Target, a glycine radical domain-containing protein from Eubacteriales (possibly just one domain of it): MDKTLESFLHPHRKPNLKVRLKGFDEEFEFRQLSANEGIEVAKDSASKDLPGSLPLVPTMAAAMVKPNLRSKELQDALSEKCGHKIMEPYDALIELITDSELAELMKAYSDFVNANADFMDGVKEAKNA

Starting nanobody: QVQLQESGGGLVQAGGSLRLSCAAAGRTDSIFAMGWFRQAPGKEREFVGTMFWSIDWAYYADSVKGRFIISRDNAKNTVYLQMNSLKPEDTAVYYCAAIELDKPLGQFLAYWGQGTQVTVSS

The site is largely helical. The binder's CDR2 lies along target S100 to S110, CDR3 reaches target L54, Y90 and I94, and framework phenylalanines cover target P51 to S53. Numbering runs sequentially along each chain, without an antibody scheme. All structures and binding effects here are computed, not measured. Each trial mutates the incumbent, the best binder so far, and is compared with it.

## Trial 1: D56→E/F108→L

The predicted grip of D56→E/F108→L on the target loosens. Binder D56 only grazes target K107, whereas binder F108 rests against target L54, Y90 and L102. The variant cannot be placed reliably. Losing the ring may matter, but the mutations are not separated.

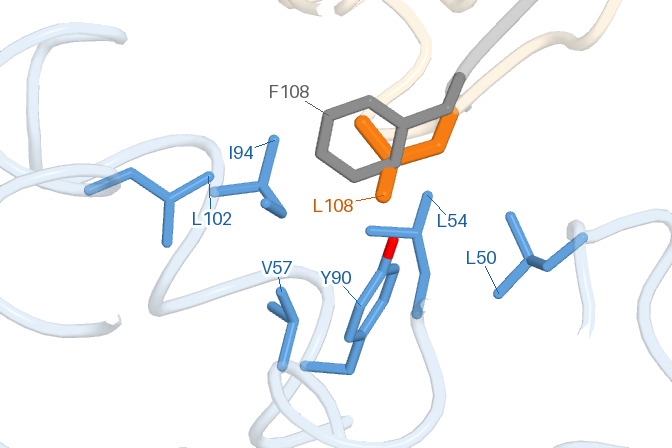
F108→L near target L54, Y90 and L102, with the old side chain gray, the new one orange and target residues blue. Here and below, any dashes link polar atoms that lie close in one sampled model; the discussion ignores those that don't recur across predictions.

## Trial 2: I55→L

Modelled binding under I55→L is roughly preserved. This CDR2 position keeps target A103 and E104 but releases target K107 as the binder repositions. A similarly sized aliphatic side chain seems acceptable, though isoleucine stays.

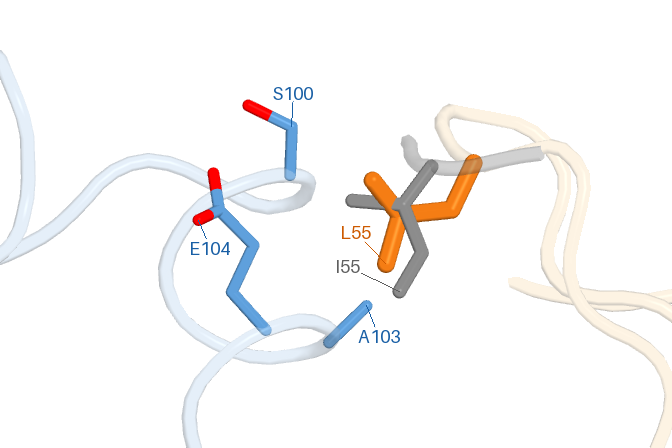
I55→L beside target A103 and E104, with the old binder superimposed on the new pose.

## Trial 3: G106→M

Per the model, G106→M probably does little to affinity. In CDR3, glycine hardly reaches target Y90 and I94, while methionine lies against target D91, I94 and E95. The binder moves and loses its P104 backbone hydrogen bond to target H84, perhaps offsetting the added packing. Glycine stays.

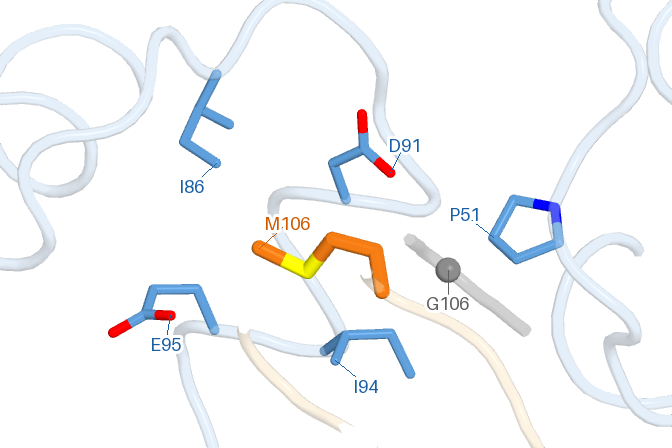
G106→M near target D91, I94 and E95, with the old binder superimposed on the new pose.

## Trial 4: G106→Y

In the prediction, G106→Y renders the binder stickier. Tyrosine covers target H84, D91, I94 and E95 and hydrogen-bonds to H84 and E95. Binder P104 again loses its bond as the pose adjusts, but a ring with a polar tip plausibly compensates on this partly greasy, partly charged patch. The variant becomes the incumbent.

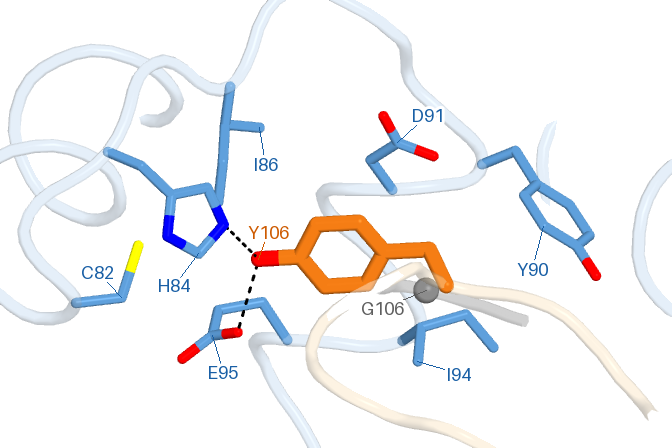
G106→Y among target H84, D91, I94 and E95.

## Trial 5: Y106→A

Predicted affinity for Y106→A stays about the same. Alanine gives up the tyrosine's hydrogen bonds, keeps target I94 and bonds through its backbone to target Y90. The repositioned binder also loses the salt bridge from its K103 to target D99. These contacts do not explain so little change, and tyrosine stays.

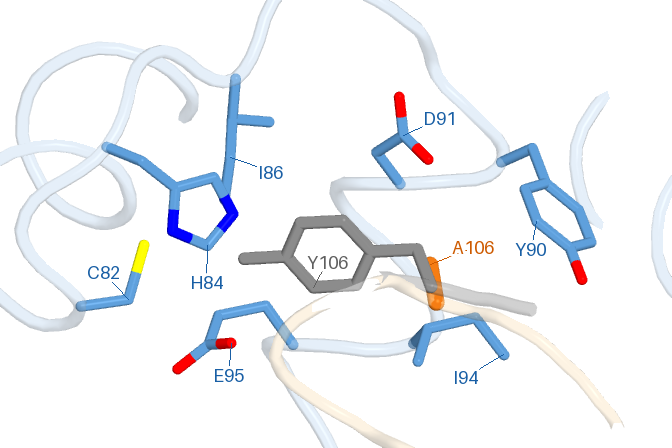
Y106→A near target H84, Y90, I94 and E95.

## Trial 6: F52→A/F108→W

Computation suggests essentially unchanged binding for F52→A/F108→W. In CDR2, alanine lets go of target M106 and only brushes target A103. In CDR3, tryptophan trades target L54 and V57 for L50 and L102, still hydrophobic company. One mutation could be masking the other, and neither is kept.

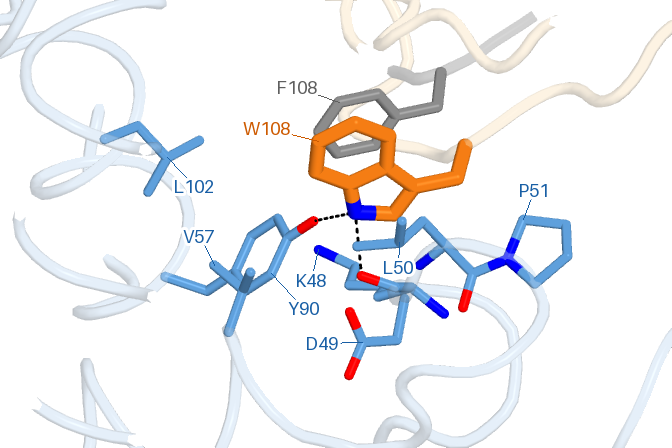
F108→W near target L50, V57 and L102.

## Trial 7: W57→F/F108→Q

The computed grip of W57→F/F108→Q loosens sharply, with no dependable placement. In the incumbent, binder W57 spans target M106, K107 and S110, and binder F108 meets target L54 and V57. Shrinking the first ring or putting a polar amide among those aliphatic side chains could each be responsible.

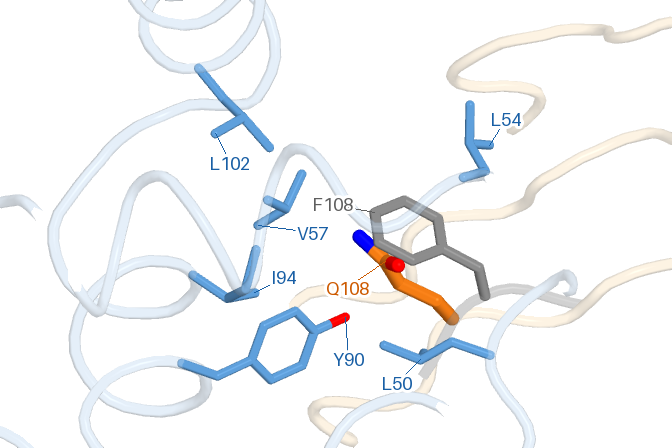
F108→Q near target L54, V57 and L102.

## Trial 8: I55→W

Predicted binding under I55→W is severely impaired. Isoleucine sits against target A103, E104 and K107, but with tryptophan no credible complex emerges. The indole is probably too bulky so close to the helix.

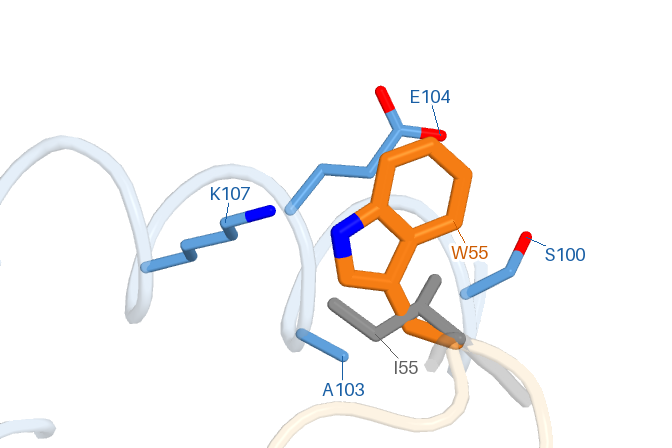
I55→W beside target A103, E104 and K107, with the variant overlaid on the earlier pose.

## Trial 9: D29→S/L109→I

Per the model, D29→S/L109→I probably boosts affinity. Neither binder position, in CDR1 and CDR3 respectively, touches the target consistently before or after, and binder F32 loses target A103. The contacts offer no explanation, though loop shape or charge might. Both mutations join the incumbent.

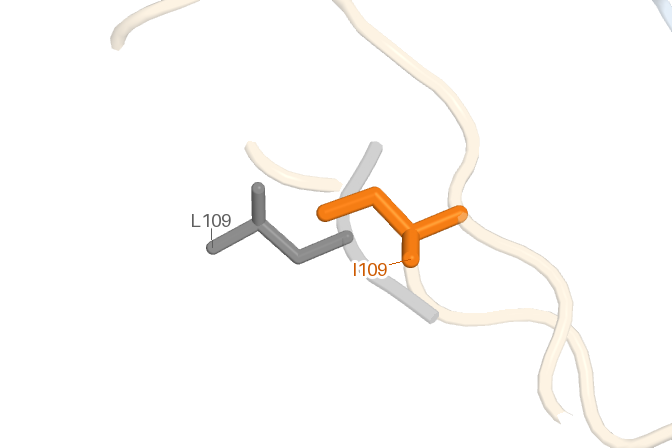
L109→I, with no target residue near enough to draw.

## Trial 10: Y106→K

As modelled, Y106→K makes the binder less sticky. Lysine forms a salt bridge with target E95 but abandons target H84 and I86, and the binder's F37 slips off target P51 and G52. Charge pairing apparently cannot replace the ring's broader fit.

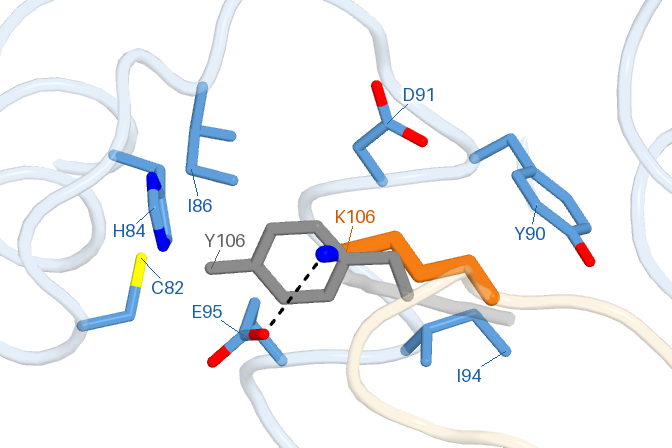
Y106→K near target H84, I86 and E95.

## Trial 11: Y59→E

Predicted affinity for Y59→E goes down steeply. The CDR2 tyrosine leans on target S53, while the glutamate variant finds no trustworthy pose. Replacing an aromatic surface with a charge that is costly to bury may be the cause.

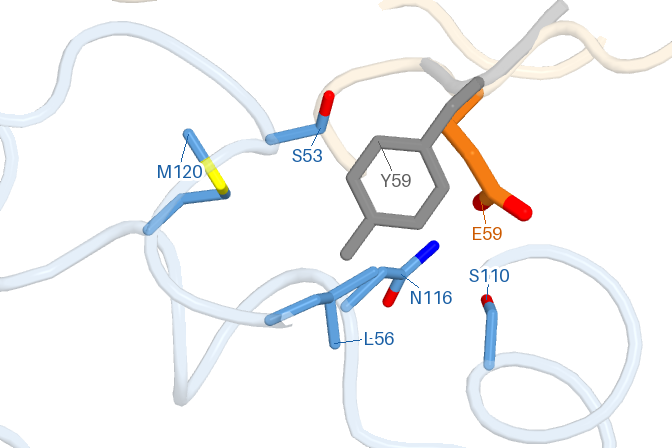
Y59→E near target S53 and S110, with the variant overlaid on the earlier pose.

## Trial 12: I55→K/I99→D

The calculation suggests far poorer binding for I55→K/I99→D, and leaves the pose uncertain. Binder I55 normally meets target A103, E104 and K107, and binder I99 in CDR3 meets target L54. Both mutations put charge into nonpolar packing, so either could account for the loss.

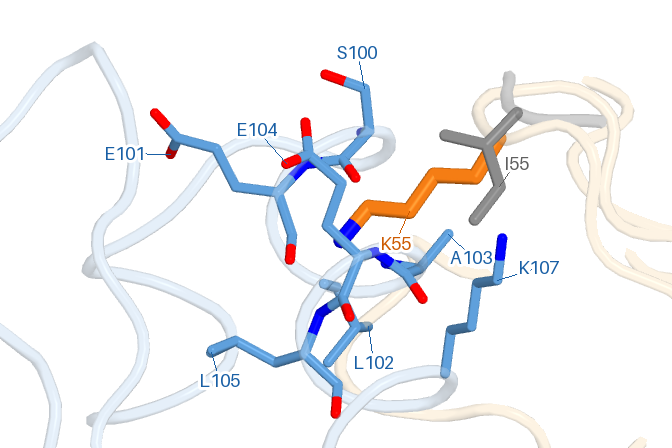
I55→K near target A103, E104 and K107, with the variant overlaid on the earlier pose.

## Trial 13: F52→Y/Y106→R

The expected grip of F52→Y/Y106→R loosens. Binder Y52 keeps target M106 and adds a hydrogen bond to target S53. Arginine forms a salt bridge with target D91 but forfeits the hydrogen bonds to target H84 and E95. This trial alone cannot apportion the loss.

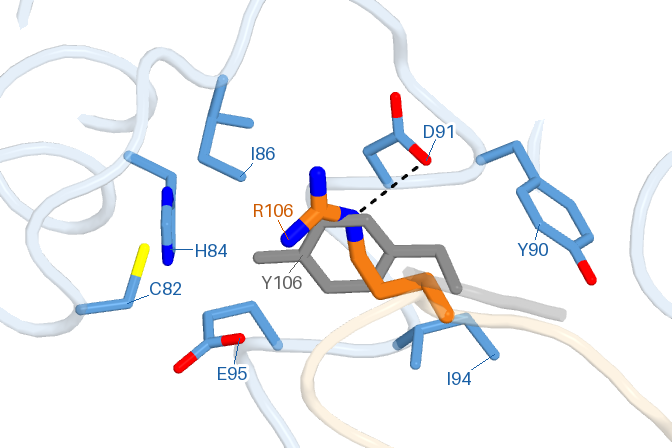
Y106→R near target H84, D91 and E95.

## Trial 14: I55→V

Modelled binding under I55→V is greatly impaired. Valine retains target A103 and E104 but loses target K107, and the binder settles differently. Leucine loses the same contact without penalty, so that cannot be the whole reason. Valine may simply leave the space underfilled.

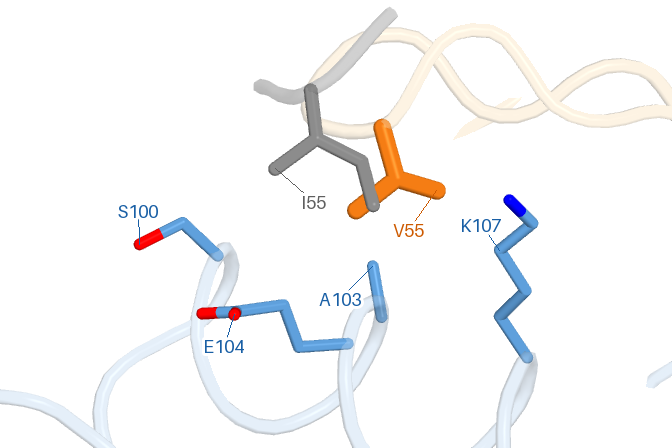
I55→V beside target A103, E104 and K107.

## Trial 15: F52→Y

Per the model, F52→Y alone probably lowers affinity. Contact with target M106 persists, and the hydroxyl's new bond to target S53 may not repay the cost of shedding its water. This mutation could therefore explain trial 13, leaving the arginine's effect unresolved.

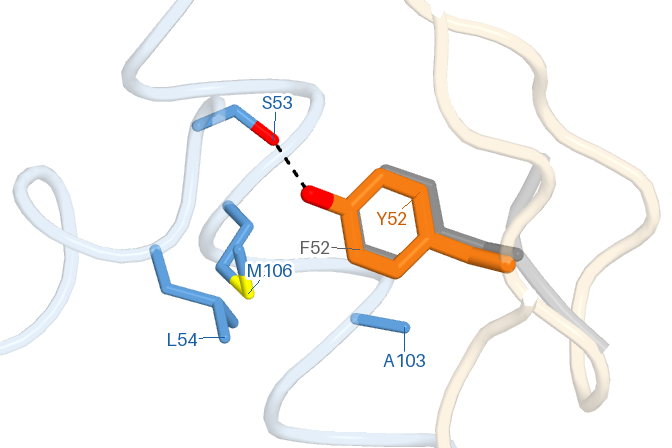
F52→Y near target S53 and M106.

## Trial 16: Q107→K

Q107→K is predicted to render the binder stickier. This CDR3 position makes no lasting target contact with either side chain, although binder F32 regains target A103. Long-range attraction to the site's acidic residues is possible but unproven. The variant becomes the incumbent.

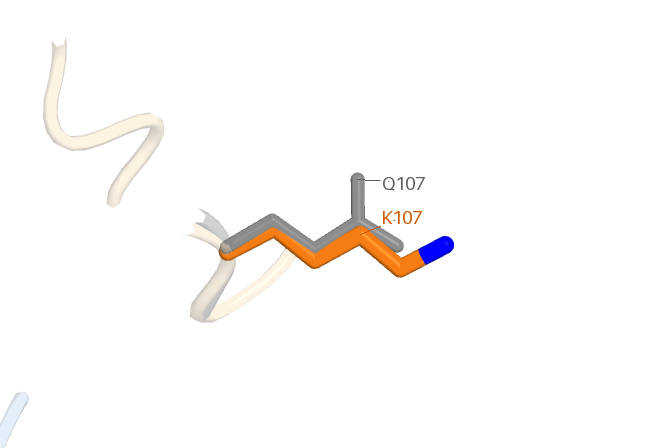
Q107→K, with no target residue near enough to draw.

## Trial 17: Y106→A

Predicted affinity for Y106→A goes down in this incumbent. Alanine holds only target I94, surrendering target H84, I86, D91 and E95. Unlike in trial 5, no backbone bond to target Y90 appears, which may explain the different result. Tyrosine stays.

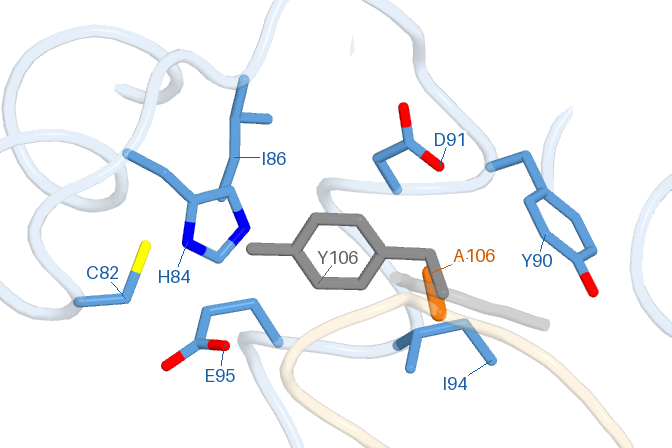
Y106→A near target H84, I86, I94 and E95.

## What the target wants

The best design carries D29→S/G106→Y/Q107→K/L109→I. It is predicted to bind far better than the start, with a confidently modelled interface.

Final nanobody: QVQLQESGGGLVQAGGSLRLSCAAAGRTSSIFAMGWFRQAPGKEREFVGTMFWSIDWAYYADSVKGRFIISRDNAKNTVYLQMNSLKPEDTAVYYCAAIELDKPLYKFIAYWGQGTQVTVSS

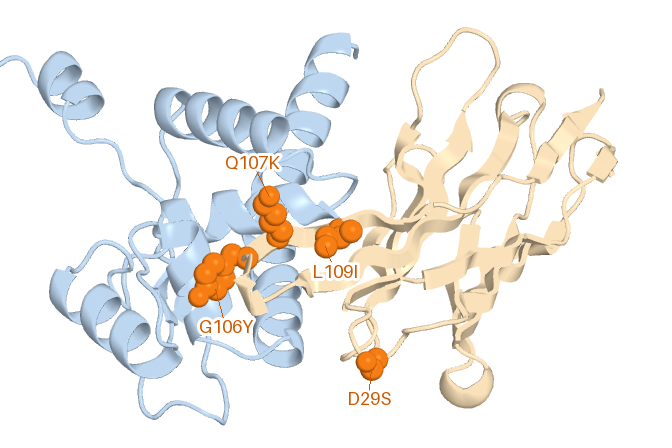
The final complex, with the target pale blue, the binder pale orange and the mutated side chains as orange spheres.

The predictions favor a mostly hydrophobic binder face with a few well-placed hydrogen bonds. Binder F32, F52 and W57 gather around target M106, while binder F37, F47 and Y59 cover target P51 to S53. Binder I99 and F108 meet target L54, with a large nonpolar ring the safest choice at 108. Binder L101 and K103 contact target I94, and the lysine also bonds to the target backbone.

Binder position 55 appears to need isoleucine or leucine, since both valine and tryptophan fare much worse. At binder position 106, the predictions favor tyrosine, which combines packing with hydrogen bonds to target H84 and E95, although its advantage over alanine depends on the surrounding sequence. They also favor binder K107 and the S29/I109 pair, despite their lack of steady contact.

Avoid a hydroxyl on the binder's ring at 52, glutamate at 59 and lysine at 106, and be wary of charge at 55 and 99. In these models, a new salt bridge or hydrogen bond is no guarantee of better binding.